Q: The target is the ribonuclease P protein component from the Parcubacteria group: MISKNRRIPRELFKPLLESRKYFNSAHFSLRIAKAETPRLTISVSKKVSKKAVVRNKIRRRVYSAVHNLMPELSDNLFLLIAKAGSENIKGQDLKDELVELLKKV

The starting minibinder is: QELEDYIEMAKEYAEEFAKNGVTIEMVKFAFELAKDSEDYEQLKLAMVLAEDAAEAAEEDEDDEEEYEYVMKLASKVIAKLYLKYLNQ

Predicted structure:
């Protein structure tokens, strides 16, 4: 389960839908909304895996991969959306992909 | 494949969509006609947000109000695109 401080803030749902900015990588999609402080969250659908343990593993890997990037993020909410197959990427490959994706902003 | 996955996802929330005047047929119509456009990306985001809110509400009763709010937003996206494509 994701802690409440990593959930999408209620006030940002509408801005996310209105922004129409999206970026893609091999295993993730990225959506952006203006925010007062930088925040990053990862959504993993049951369509990626019906197993909660797998979905949580993906979340933990993503947060670990971007941990050192958080201070450099701009004043936006960065919503990452996992794609099918994302359970198979980890380590440096995952970090490299996420760095490249986040640089497109 | 992906389109059918999102339609099946919407069926899980059909009752809440129906409360907001959105039928599964409207969802199918919007997704099929939006395919290969930026509107398709918006429909996918609406479904992702709906699922996130639903999972949060399953975990914590304080999140039920947020779920209802997000479902209204998702329904508005679908209804707007449904009407857009219906009028073409």
């Amino acid at each position: 389960m994701i802690s409440k401080n990593r959930r999408i803030p209620r006030e940002l749902f509408k801005p996310l839908l209105e922004s129409r900015k999206y970026f893609n990588s091999a295993h993730f999609s990225l959506r952006i909304a203006k925010a007062e402080t930088p925040r990053l969250t990862i959504s993993v659908s049951k369509k990626v895996s019906k197993k909660a343990v797998v979905r949580n593993k993906i979340r933990r890997r993503v947060y670990s991969a971007v941990h050192n990037l958080m201070p450099e993020l701009s004043d936006n909410l960065f919503l990452l959306i996992a794609k099918a197959g994302s359970e198979n990427i980890k380590g440096q490959d995952l970090k490299d992909e996420l760095v490249e994706l986040l640089k497109k902003v | 494949q992906e389109l059918e996955d999102y339609i099946e996802m919407a069926k899980e929330y059909a009752e809440e969509f129906a409360k907001n005047g959105v039928t599964i047929e409207m969802v199918k119509f919007a997704f099929e006609l939006a395919k290969d456009s930026e509107d398709y990306e918006q429909l996918k985001l609406a479904m992702v947000l709906a699922e996130d809110a639903a999972e949060a509400a399953e975990e914590d009763e304080d999140d039920e109000e947020e779920y209802e709010y997000v479902m209204k937003l998702a329904s508005k996206v679908i209804a707007k695109l449904y009407l857009k494509y219906l009028n073409q």

A: All structures and binding effects discussed here are predicted by computation rather than measured in a laboratory.

Q: What happens with E59G and V70H in the binder?

A: Predicted affinity decreases sharply, so the starting design remains the reference, the best so far. E59 in helix 3 rests against target M1, and V70 in helix 4 against target F13. The new design cannot be placed reliably on the target. Glycine may weaken the helix, and polar histidine may suit F13 poorly.

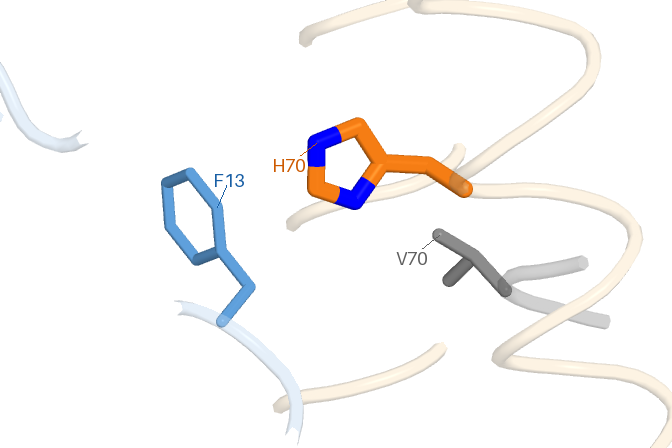
V70H beside target F13, with the old side chain gray, the new one orange and the target residue blue. Dashes in these pictures mark polar contacts in a single prediction; some don't hold up in repeat predictions, and the text doesn't count them.

Q: What about E41G and A56R, both in helix 3?

A: This pair is expected to hurt badly. Binder E41 lies against target Y22 and holds target R31 through a salt bridge and a backbone hydrogen bond, while A56 meets target R7. No dependable binding geometry emerges afterward. Glycine cannot make that bridge, and arginine would bring bulk and like charge near R7, so either could be responsible.

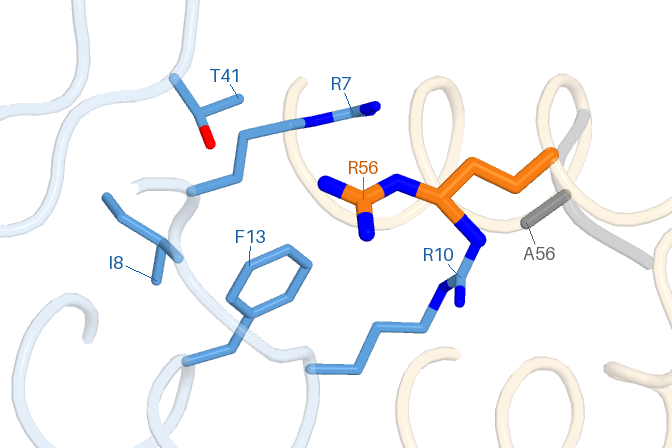
A56R among target R7, I8, R10, F13 and T41.

Q: How does the design with E8Q and Y69I fare?

A: Its predicted affinity decreases. Position 8 in helix 1 has no lasting target contact either way. In helix 4, Y69 leans on target R10, which isoleucine only grazes. Losing the ring is the likelier cause, and a new salt bridge from binder E59 to target R6 does not compensate.

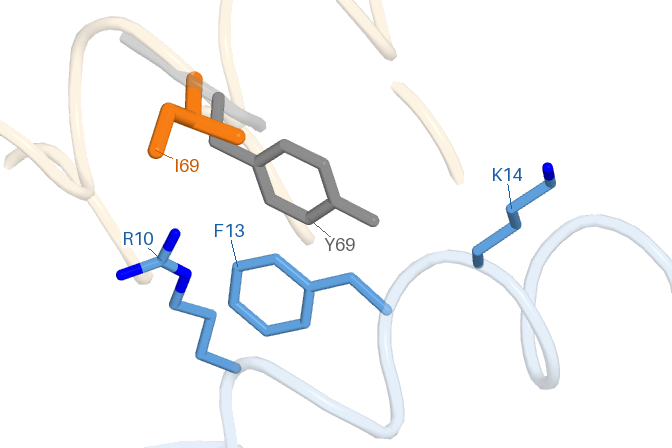
Y69I near target R10, F13 and K14.

Q: And Y69R alone?

A: It is expected to hurt. Arginine gives up the packing against target R10 and only brushes target E11. Salt bridges shift elsewhere, and binder E66 ends up near the like-charged E11. A flat aromatic ring probably suits R10 better than another positive charge does.

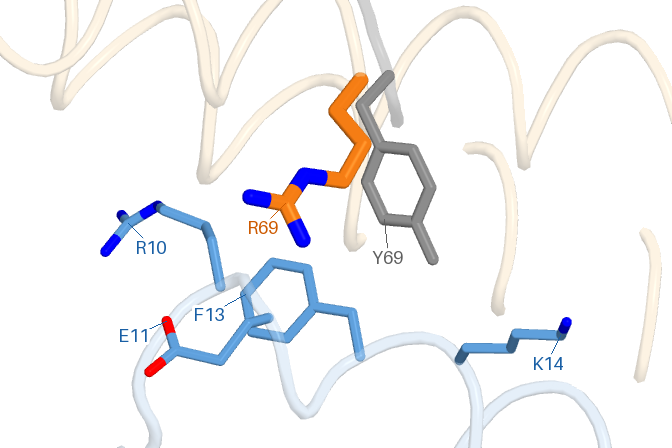
Y69R with target R10, E11, F13 and K14.

Q: What does E66D do in helix 4?

A: Predicted affinity increases greatly, and this design becomes the reference. Glutamate lies against target R10 and F13, whereas aspartate forms a salt bridge with R10. Being one carbon shorter seems to position the same charge better. Elsewhere, binder E12 pairs with target K46 as E55 loses its packing there, and binder D52 gains a hydrogen bond and packing with target S43.

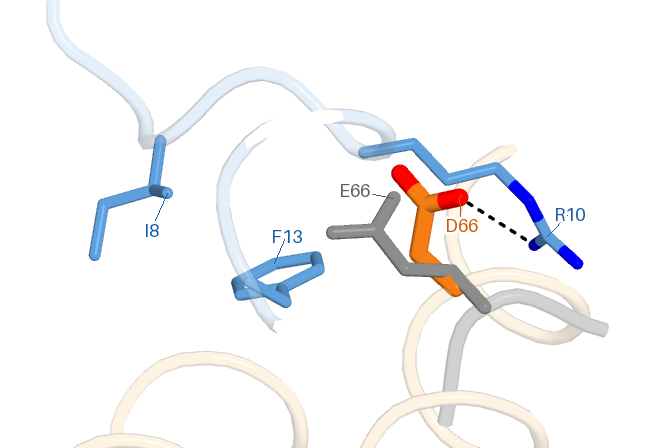
E66D alongside target I8, R10 and F13.

Q: With D66 in place, what comes of D5T?

A: A large decrease in predicted affinity. In helix 1, threonine settles against target K47, which aspartate hardly reaches, but binder D52 lets go of target S43 and binder D60 loses its salt bridge to target K4. Removing a negative charge near lysine may matter, though the local contact does not explain so large a drop.

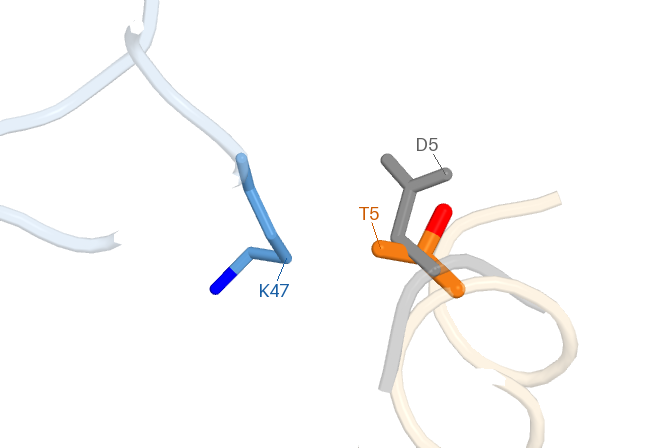
D5T next to target K47.

Q: What if K44E is combined with D66E?

A: Together they are expected to hurt considerably. Position 44 in helix 3, previously without a stable contact, gains a salt bridge to target R31. Position 66, however, loses its bridge to target R10, and binder E65 and Y69 lose contacts with target R10 and F13, respectively. Undoing E66D plausibly accounts for much of this, though K44E is not tested alone.

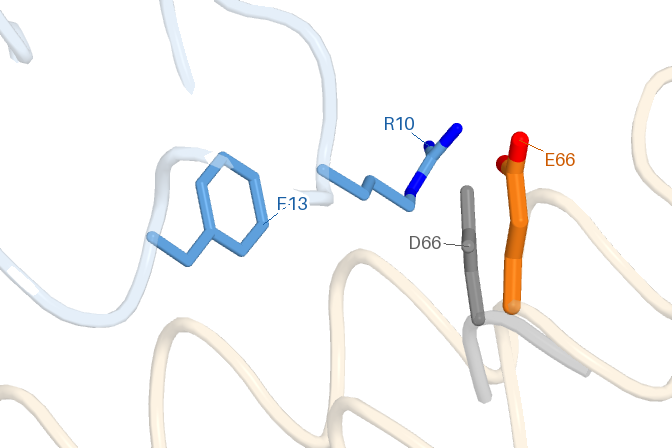
D66E with target R10 and F13.

Q: How about D52L and K80R?

A: These are expected to help, and both join the reference. In helix 3, leucine keeps the packing against target S43 without aspartate's hydrogen bond. Position 80 in helix 4 makes no persistent contact before or after. Leucine may suit the nonpolar surroundings of target I8 and L79, but the gain belongs to the pair. It comes despite lost salt bridges from binder E55 and D60 to target R55 and K4.

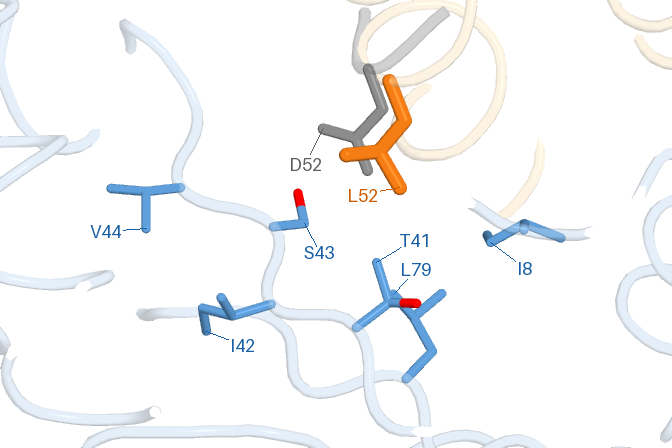
D52L amid target I8, T41, I42, S43, V44 and L79.

Q: What is the effect of E8D with E38A?

A: Predicted affinity is essentially unchanged, and the reference stays. Binder E8 only skims target K47, and aspartate loses that touch. E38 in helix 3 brushes target R20 and Y22, while alanine brushes just R20. Such marginal contacts appear to contribute little.

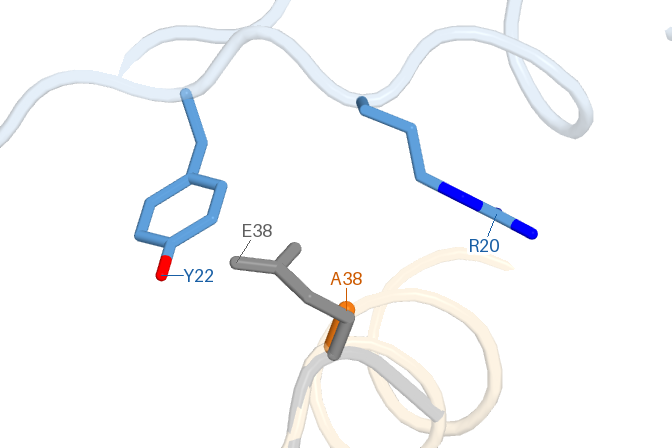
E38A near target R20 and Y22.

Q: And E55A with Y69E?

A: Here predicted affinity decreases. Alanine removes the salt bridge from helix 3 to target R59. Glutamate at 69 scarcely reaches target R10, whereas tyrosine covers both R10 and F13. This fits a preference for the ring even over a complementary charge, although the two effects cannot be separated.

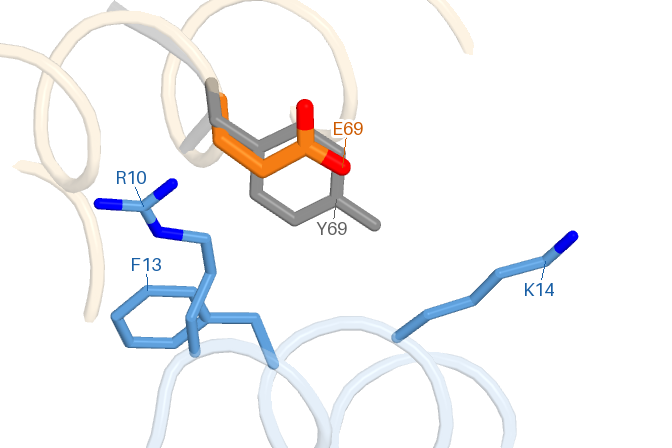
Y69E beside target R10, F13 and K14.

Q: What does E55Q do by itself?

A: It is expected to make no real difference and is not kept. The salt bridge to target R59 gives way to glancing contacts with target V44, K46, R55 and R59. Binder L52 gains packing against target I8, while D66 loses some against target R10. The bridge at 55 therefore looks dispensable, at least with glutamine there.

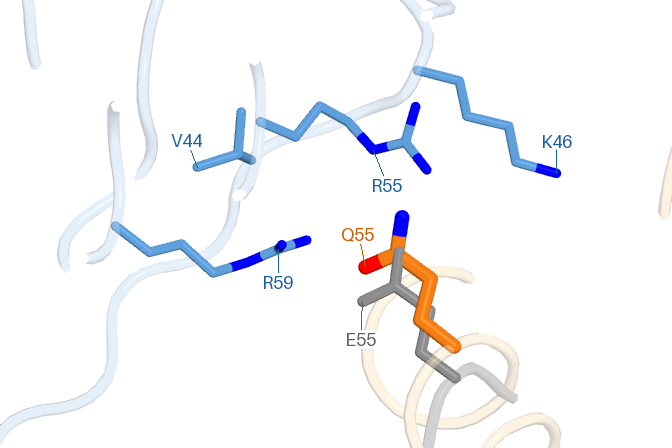
E55Q among target V44, K46, R55 and R59.

Q: What follows from V70S and L73F in helix 4?

A: Predicted affinity decreases steeply. Serine still meets target F13, but offers less nonpolar surface than valine. Leucine at 73 spans target F13, K14 and L17, while phenylalanine keeps only K14. Binder L49 also parts from target L16, suggesting a poorer fit across this hydrophobic patch.

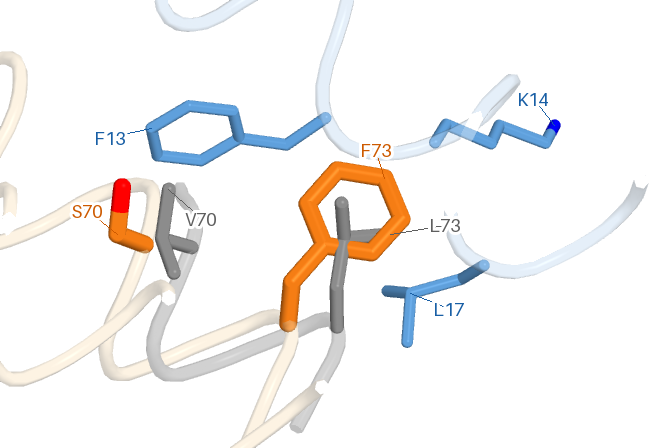
L73F and V70S with target F13, K14 and L17.

Q: How do L45N and L73S compare with the reference?

A: They are expected to hurt severely. In the reference, L45 in helix 3 sits against target L17 and R31, and L73 shares L17. With both replaced, the prediction settles on no trustworthy arrangement. Smaller, polar side chains probably cannot cover the greasy surface that the leucines shield from water.

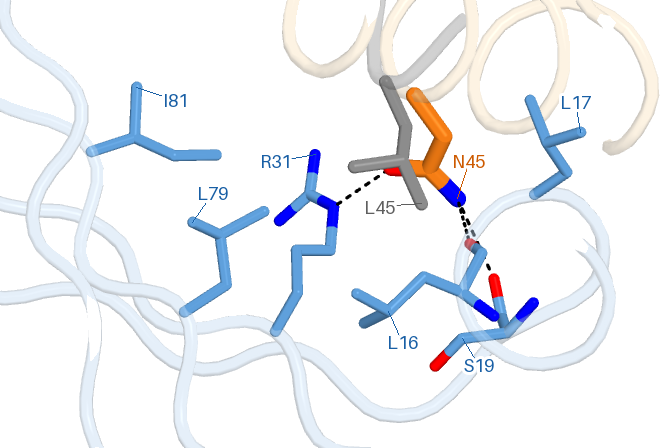
L45N surrounded by target L16, L17, S19, R31, L79 and I81.

Q: Suppose L73F comes with E51D instead?

A: A large decrease in predicted affinity results. E51 in helix 3 hydrogen bonds to target S45 and the backbone of target K46. Aspartate stays against S45 but makes neither bond, presumably for lack of reach. Phenylalanine at 73 keeps only target L17, again covering less than leucine despite its size. Either loss could matter.

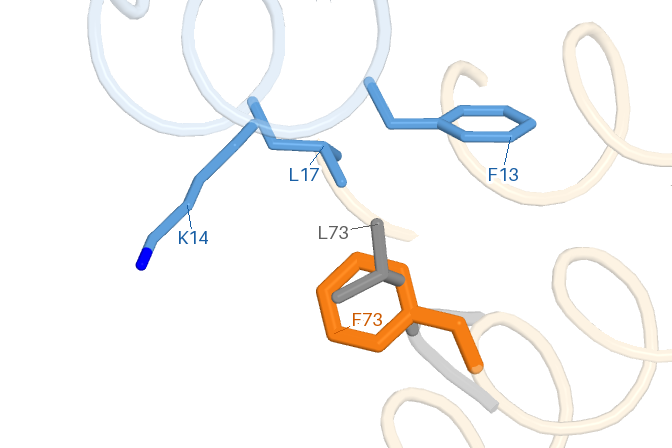
L73F near target F13, K14 and L17.

Q: What about L52E together with D66E?

A: That combination is expected to hurt. Glutamate at 52 adds a hydrogen bond to target S43 while keeping the packing. Glutamate at 66 trades the salt bridge with target R10 for contact with target F13, which binder Y69 loses. This again suggests that 66 favors the shorter acid, while the effect of L52E remains unclear.

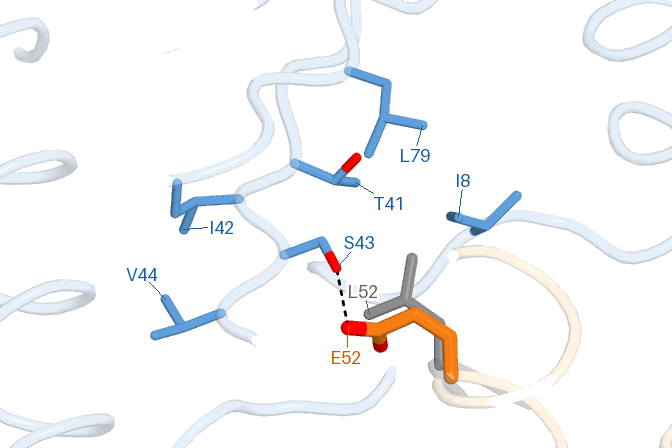
L52E with target S43 and its neighbors, including I8, V44 and L79.

Q: Where do E41D and Q42G lead?

A: To a much lower predicted affinity. Aspartate keeps the backbone hydrogen bond to target R31 and forms a hydrogen bond with target Y22, but loses the R31 salt bridge. Glycine drops Q42's hydrogen bond to the backbone of target L17 and may loosen helix 3. A new bridge from binder E38 to target R20 does not make up the difference.

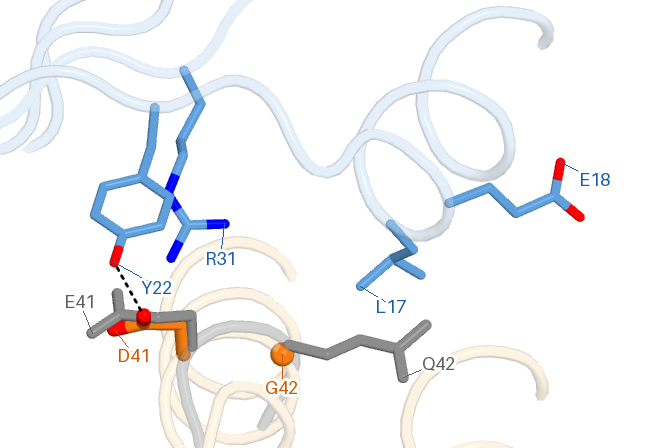
E41D and Q42G beside target L17, E18, Y22 and R31.

Q: What happens with I24F and D63Y?

A: Predicted affinity increases, making this the reference. In helix 4, position 63 exchanges a salt bridge with target R7 for packing against it, and aromatic rings often pair well with arginine's flat, charged end. Position 24 in helix 2 has no stable target contact in either form, but could influence the fold, so neither change earns sole credit.

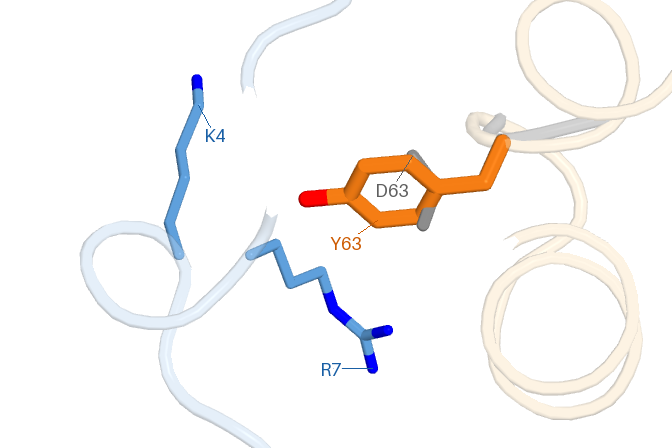
D63Y next to target K4 and R7.

Q: Which design is best overall?

A: The one carrying I24F, D52L, D63Y, E66D and K80R. Its predicted affinity is far above that of the start, and its interface is modelled with confidence.

Its sequence is: QELEDYIEMAKEYAEEFAKNGVTFEMVKFAFELAKDSEDYEQLKLAMVLAELAAEAAEEDEDYEEDYEYVMKLASKVIARLYLKYLNQ

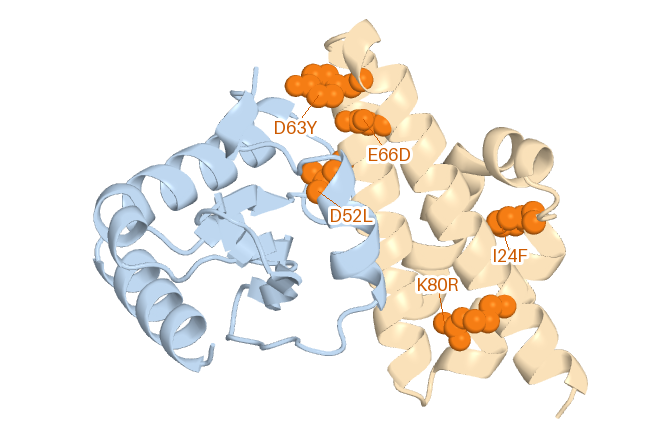
The whole final complex, with the target pale blue, the binder pale orange and side chains that differ from the start as orange spheres.

Q: What does this target want from a binder?

A: The predictions favor a nonpolar center on helices 3 and 4. Binder L45, L49, V70 and L73 cover the patch formed by target F13, L16 and L17, with V48 against target I81 and L52 against target S43.

Around that center, they favor polar side chains of particular lengths. The clearest case is aspartate at 66, pairing with target R10. Paired changes also point to glutamate at 41 for target R31, glutamate at 51 for target S45 and K46, and glutamine at 42 for the backbone of target L17. Tyrosine suits position 69, against target R10 and F13, and possibly 63, against target R7. Aspartate is preferred to threonine at 5, while binder positions 8, 38 and 55 appear more tolerant.

The predictions argue against polar replacements in the center, phenylalanine at 73, glycine in helix 3 and shorter acids at 41 or 51, although each of these comes from designs with two changes. Single changes support keeping the ring at 69 over arginine, and avoiding the longer acid at 66.